Substitutions in an antibody Fv modelled against a carrier domain-containing protein

The target is a carrier domain-containing protein from Eubacterium sp. AF36-5BH.

Target sequence: MRRENAVDIKEGVIECIETIISEIVSGIVVDENTLISREIGIDSLGIVSLVLELEDKFEIDLDDYLADIRSCKDVKTLIEVVTKAKNS

Starting Fv, numbered sequentially along each chain: VH: EVQLVESGGGLVQPGGSLRLSCAASGFTFSDYRMNWVRQAPGKGLEWVSYITQSGSLSYYADSVKGRFTISRDNAKNSLYLQMNSLRAEDTAVYYCARDGIIPLPNFSIYVMDYWGQGTLVTVSS VL: DIVMTQSPLSLPVTPGEPASISCRSSQSLLLLDGESFLDWYLQKPGQSPQLLIYLASNRFSGVPDRFSGSGSGTDFTLKISRVEAEDVGVYYCMQTYNPRTFGQGTRLEIK

Predicted complex (target, then binder):
Amino acid sequence: MRRENAVDIKEGVIECIETIISEIVSGIVVDENTLISREIGIDSLGIVSLVLELEDKFEIDLDDYLADIRSCKDVKTLIEVVTKAKNS
Amino acid sequence: EVQLVESGGGLVQPGGSLRLSCAASGFTFSDYRMNWVRQAPGKGLEWVSYITQSGSLSYYADSVKGRFTISRDNAKNSLYLQMNSLRAEDTAVYYCARDGIIPLPNFSIYVMDYWGQGTLVTVSS
Amino acid sequence: DIVMTQSPLSLPVTPGEPASISCRSSQSLLLLDGESFLDWYLQKPGQSPQLLIYLASNRFSGVPDRFSGSGSGTDFTLKISRVEAEDVGVYYCMQTYNPRTFGQGTRLEIK
């Protein structure tokens, strides 16, 4: 069983989002309540980049979760999807 | 009480290297994003770099990219700046600064709320 | 990089009179709900910088109400309603949109 817990996954997802948006907006705190929207630079291409970052960070395949990821409104929901993918 | 104390400044020749340290106390260091900001004698402020809470991501001004490396050791409450290939224009007082968090209704923001006293780096032949 | 331009660079003021400092960015600093990612700092003689204003118009804790910030997008203003001797120093605007850039500074002096 992997040693990772919900805190490790949360921190990892936040870091992935920070990687995506850091070249666009540096003054915003990213946390689980942060909305995943075009306004912070996460458009359709941003979602593709985010999926690749998440797959690399967590060493998982997210092909079966792409629709779920595209429909996430905030970081908290994305953490739930990654957790589900990690446990499957 | 929040305290930030820079050290490691001094005189170095062009092309040389120097490592700056910033010792933090009075707060949970690992909860805060950290910055270096410099000021050449008689000149204005120039942001140099910041590093995220875990140390996993770091960002640099174009003027120092590839030559300077920011790092942190959360177990030692310490921030570092490794400066390589130093040039005369790197002569400055170097400040470390904490990114405090201001909560707002829809999101939170970072502001540089506490600054150290600075350490002088002089690059001269 | 986002360029920040301050005006004037030197500002002599008679005590008790108002002061006004302009800051312009090379691109819009508006993000999220129309907030502008522009902060103001003061560096008093011999001291480290201190935060005055965040998000264009919000006074930081402990900053006297004679200081006010205004503007949006690309054009910003810091005002001091009645300058006091302790207000002497260099005022910097800083964008914190991407990643961070200071203006050149405005030196406020008592004449």

All structures and effects on binding described here are computed predictions, and none has been measured.

Trial 1 makes light-chain L32I, in CDR-L1, and is predicted to boost binding. The leucine lies against target E39, whereas the isoleucine also reaches target I28 and I40. The backbone of neighbouring light-chain D33 gains a hydrogen bond to E39. Branching closer to the backbone seems to fit this hydrophobic patch better, and the variant becomes the incumbent, the best design so far.

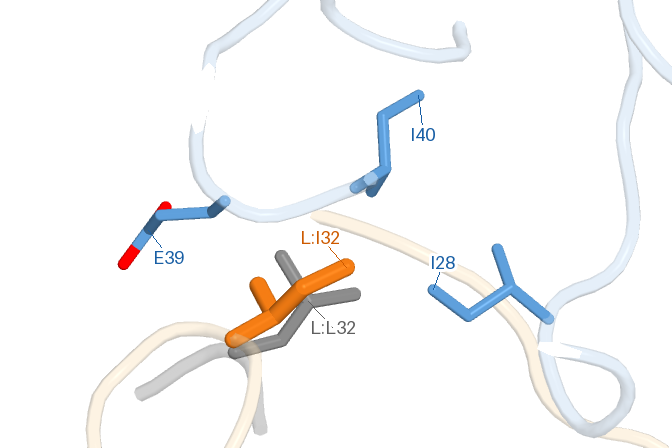
Light-chain L32I, with the old side chain in gray, the new one in orange and target I28, E39 and I40 in blue. These views use one predicted model apiece and draw its polar contacts as dashes; some don't hold up in repeat predictions, and the text doesn't count them.

Trial 2, heavy-chain L57E + light-chain I32V, gives a large predicted loss. The complex cannot be modelled reliably, so the new contacts are unknown. Glutamate would put a negative charge where leucine rests against target E18, and valine would shorten the side chain that reaches target I28 and I40. Either could be responsible.

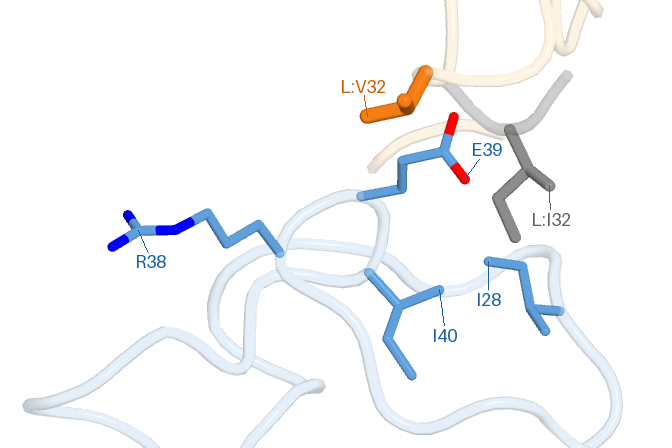
Light-chain I32V near target I28, E39 and I40, with the variant laid onto the earlier design's pose.

In trial 3, heavy-chain L57D + S108G is predicted to diminish binding sharply. Again no dependable binding geometry emerges. Aspartate might be repelled by target E18, while glycine removes a side chain that touches target V29 and may loosen CDR-H3. Both acids tried at heavy-chain 57 accompany large losses, though neither is tested alone.

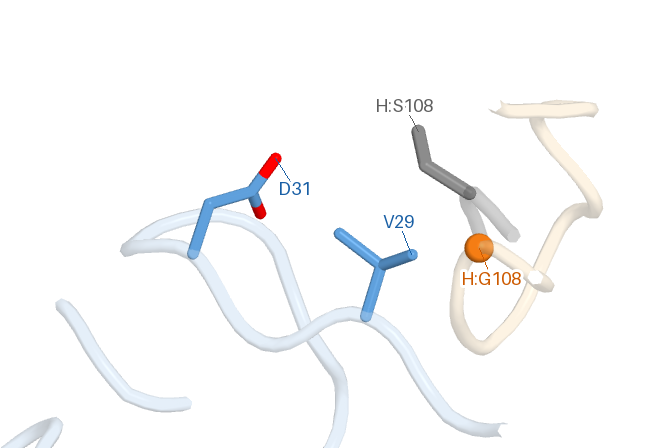
Heavy-chain S108G near target V29 and D31.

Trial 4 introduces heavy-chain I109H + Y110P in CDR-H3, for a predicted loss. The isoleucine only grazes the target, whereas histidine hydrogen-bonds to the backbone of target G27. Proline retains the tyrosine's contacts with target I28 and V29 but, having no amide hydrogen, gives up the backbone hydrogen bond to G27. The bond from heavy-chain S56 to target E15 also disappears, and new contacts with target D31 and L35 apparently do not compensate.

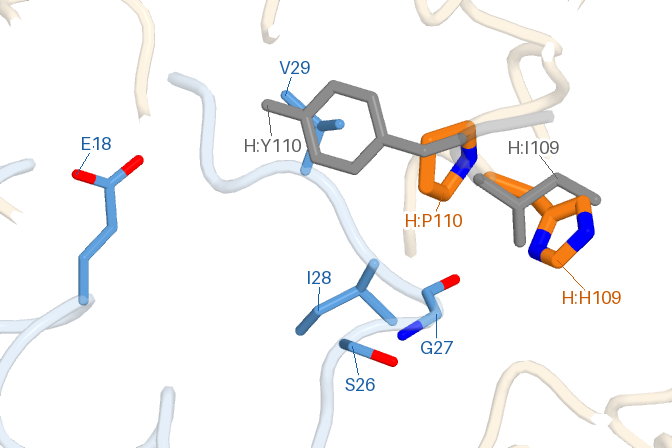
Heavy-chain I109H + Y110P beside target S26, G27, I28 and V29.

Trial 5, light-chain F37W + Y97W, is predicted to diminish binding greatly. The tryptophans extend their reach, to target V25 from position 37 and to target I24 from position 97. However, position 97 loses its backbone hydrogen bonds to target S26, and light-chain L31 parts from target V25 and I28. The larger rings may crowd the target loop out of place.

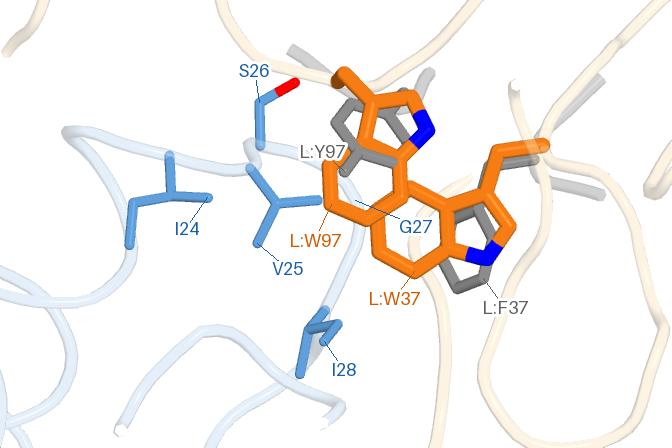
Light-chain F37W + Y97W along target I24 to I28.

Trial 6 combines heavy-chain I109L + light-chain Y97L and yields a predicted gain. Heavy-chain L109 makes only glancing contact with target G27 and V29, as isoleucine did. Light-chain L97 keeps the contact with target V25 and the backbone pairing with S26, so an aromatic ring appears unnecessary there. Other contacts shift in both directions and offer no clear explanation. Both substitutions enter the incumbent.

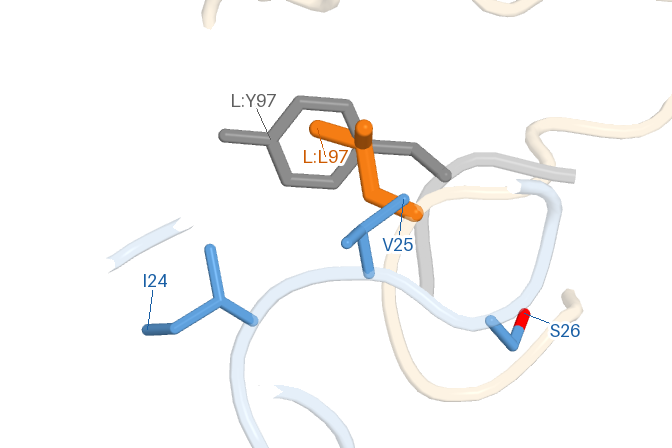
Light-chain Y97L beside target I24, V25 and S26.

In trial 7, heavy-chain T52R + light-chain N98R is predicted to boost binding. The threonine in CDR-H2 scarcely reaches target E18, but the long, positive arginine forms salt bridges with E11 and E18 on an acidic helix. In CDR-L3, R98 hydrogen-bonds to the backbone of target E23 and I24, where asparagine bonded to S22 and E23. Heavy-chain Y50 also gains a hydrogen bond to target S26. Charge pairing is a plausible cause, although the two arginines are not separated here. Both join the incumbent.

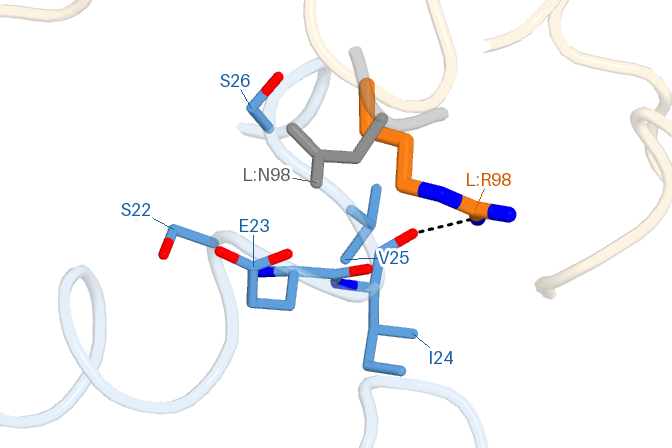
Light-chain N98R beside target S22, E23 and I24.

Trial 8, heavy-chain L109I + light-chain L31Y, brings a large predicted loss. The restored isoleucine remains at the fringe of the contact. Tyrosine leaves target I24 and hydrogen-bonds to the backbone of target E39, I40 and G41. Meanwhile light-chain I32 loses target I28 and I40, and light-chain D33 loses its bond to E39. The tyrosine may be making its contacts at its neighbours' expense.

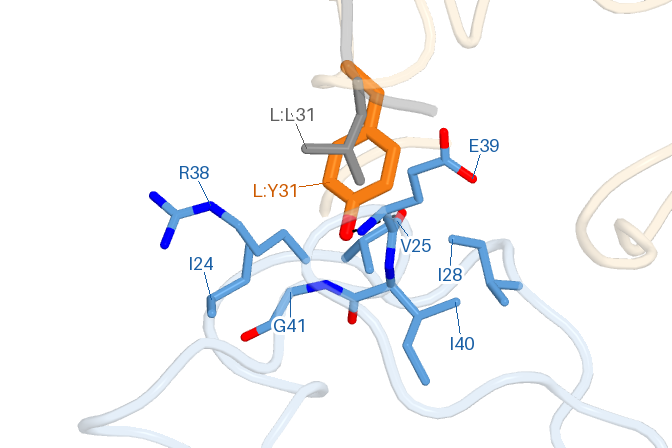
Light-chain L31Y among target V25, I28, E39, I40 and G41.

Trial 9 makes heavy-chain L109Y, which is predicted to diminish binding substantially. Tyrosine presses against target G27, which leucine only brushes. Yet heavy-chain F107 loses target I28, light-chain L31 loses target I24, and the bond from heavy-chain Y50 to target S26 breaks. A bulky ring here probably disturbs the seating of the target loop.

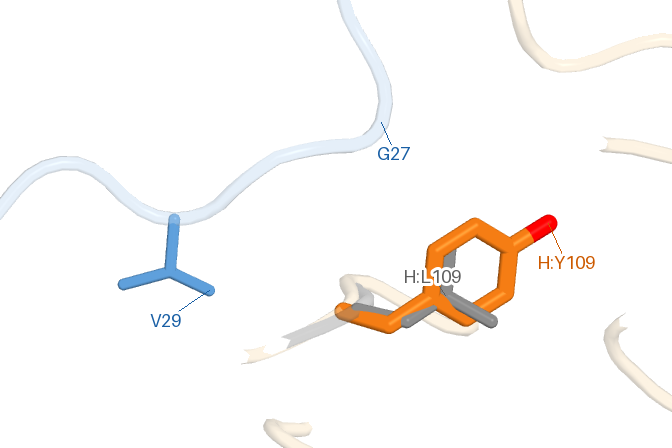
Heavy-chain L109Y near target G27 and V29.

Trial 10, light-chain D33N, results in a predicted loss. The aspartate sits near the like-charged target E39, so a neutral amide might seem preferable. Asparagine does touch E39, but the backbone hydrogen bond is gone, and light-chain I32 separates from target I28 and I40. Aspartate may support a CDR-L1 shape that is worth more than the repulsion costs.

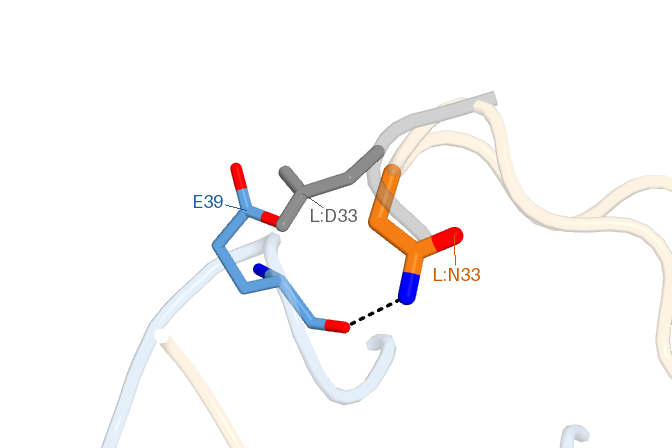
Light-chain D33N beside target E39, with the old binder laid onto the new pose.

With heavy-chain R52T + I101P, trial 11 produces a large predicted loss. The placement of the Fv becomes too uncertain to read contacts from. Threonine cannot supply the salt bridges to target E11 and E18, and proline replaces a residue touching target V29 while constraining CDR-H3. The result is consistent with a role for R52 but does not isolate it.

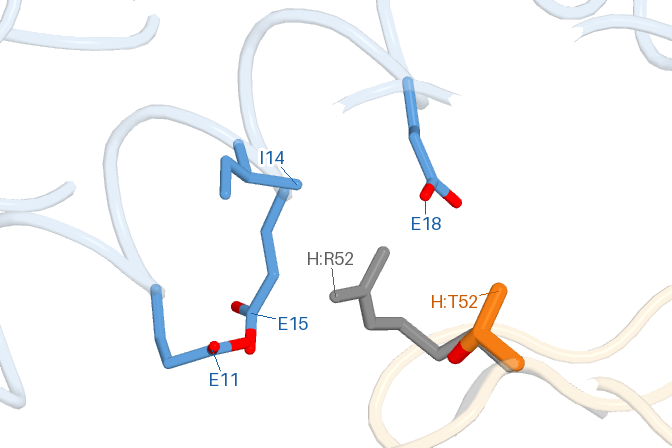
Heavy-chain R52T near target E11, E15 and E18, with the variant laid onto the earlier design's pose.

Trial 12, heavy-chain F107L + light-chain R98N, is predicted to diminish binding. Leucine still touches target I28. Asparagine keeps the hydrogen bond to the backbone of target E23 but not the one to I24. Light-chain L31 and I32 also lose contact with target I24 and I28, respectively. The smaller side chains may hold the loop less snugly, though their shares in the loss are unknown.

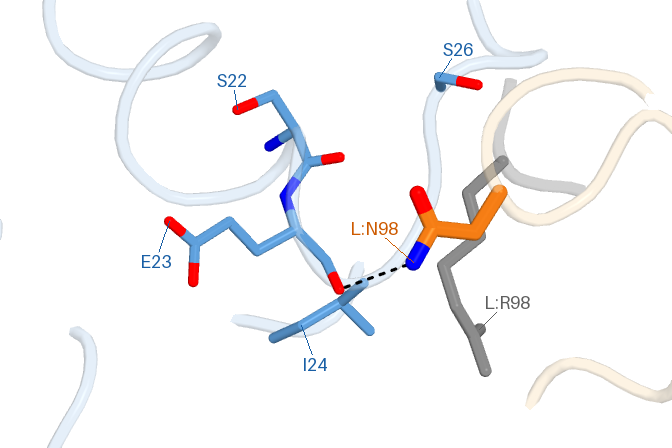
Light-chain R98N beside target S22, E23 and I24.

In trial 13, heavy-chain Y110S causes a large predicted loss. Serine preserves the backbone hydrogen bond to target G27 but gives up the ring's contacts with G27, I28 and V29. Heavy-chain I101 and S108 lose their packing against V29 as well. The backbone bond alone is evidently insufficient, and side-chain coverage of this hydrophobic stretch appears to matter.

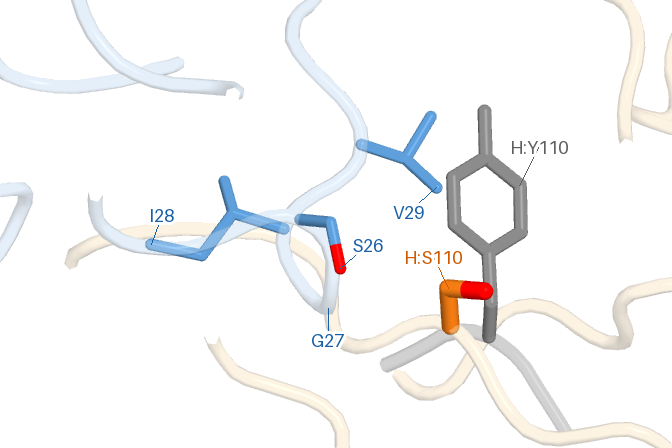
Heavy-chain Y110S beside target G27, I28 and V29.

Trial 14, heavy-chain Y59F + light-chain R98W, leaves predicted binding about the same. Phenylalanine rests on target S22 just as tyrosine does, suggesting that the hydroxyl is dispensable. Tryptophan exchanges arginine's hydrogen bonds for packing against target E23 and I24, while light-chain T96 gains backbone bonds to target S26 and G27. Position 98 therefore may not need a positive charge. The incumbent stays.

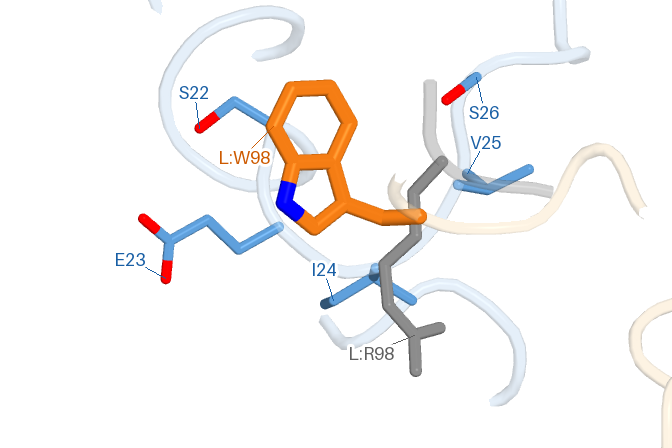
Light-chain R98W beside target E23, I24 and V25.

Trial 15 makes light-chain L97I, for a predicted loss. Isoleucine still hydrogen-bonds to target S26 through its backbone but no longer lies against V25, and adjacent light-chain R98 loses its bond to target E23. The same exchange helps at light-chain 32, so the effect of branching seems to depend on the local geometry.

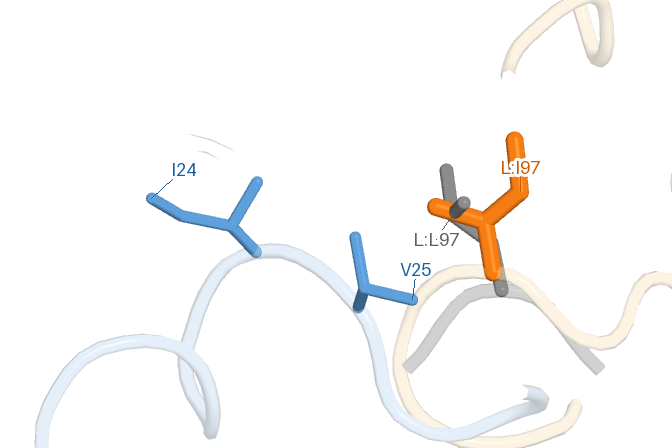
Light-chain L97I near target I24 and V25.

Trial 16, heavy-chain R33S + light-chain P99V, is predicted to diminish binding strongly. Serine makes no lasting contact where arginine hydrogen-bonds to the backbone of target S26. Valine adds a backbone bond to S26, which proline only skims. Heavy-chain R52 now bonds to S26 too and loses its salt bridge with target E11, perhaps because it is drawn toward the vacancy left by R33.

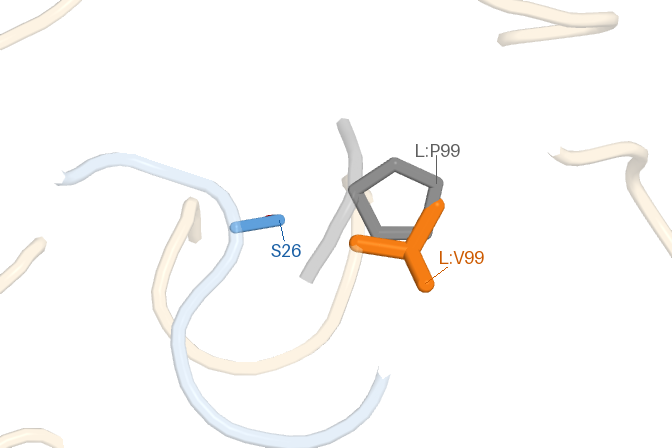
Light-chain P99V beside target S26.

The best design overall is the incumbent from trial 7, carrying heavy-chain T52R + I109L and light-chain L32I + Y97L + N98R. It shows a large predicted gain over the start, and its interface is modelled with confidence.

Final sequence: VH: EVQLVESGGGLVQPGGSLRLSCAASGFTFSDYRMNWVRQAPGKGLEWVSYIRQSGSLSYYADSVKGRFTISRDNAKNSLYLQMNSLRAEDTAVYYCARDGIIPLPNFSLYVMDYWGQGTLVTVSS VL: DIVMTQSPLSLPVTPGEPASISCRSSQSLLLIDGESFLDWYLQKPGQSPQLLIYLASNRFSGVPDRFSGSGSGTDFTLKISRVEAEDVGVYYCMQTLRPRTFGQGTRLEIK

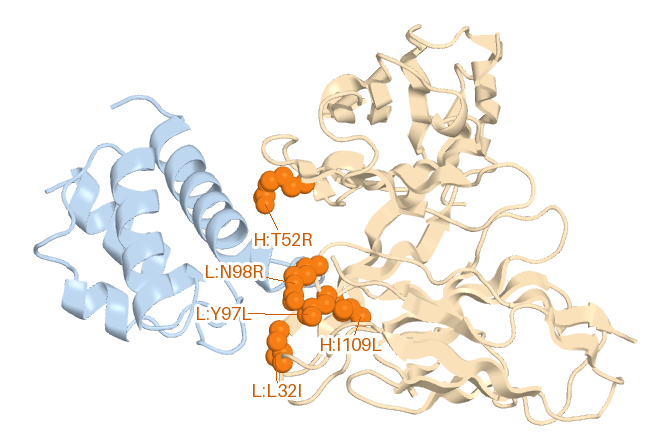
The final complex, with the target in pale blue, the binder in pale orange and the side chains that differ from the start as orange spheres.

The predictions favor a binder that grips the target from I24 to V29 with both hydrogen bonds and hydrophobic side chains. Heavy-chain R33 and Y50 bond to target S26, while the backbones of light-chain L97 and heavy-chain Y110 and S108 pair with target S26, G27 and V29, respectively. Around them, the favored side chains are an aromatic ring at heavy-chain 110, leucine at light-chain 97 against target V25, and isoleucine at light-chain 32 against target I28 and I40, with aspartate kept beside it at 33. Light-chain 98 appears to accept arginine or tryptophan. Facing the acidic helix, the predictions favor arginine at heavy-chain 52 and leucine at 57, although the evidence comes from paired substitutions.

They disfavor tyrosine at heavy-chain 109 and serine at 110. With less certainty, they also disfavor acids at heavy-chain 57, removal of heavy-chain R33, prolines at heavy-chain 101 and 110, and larger rings at light-chain 31, 37 and 97. Against this target, a new contact often brings no predicted gain when it displaces those made by neighbouring residues.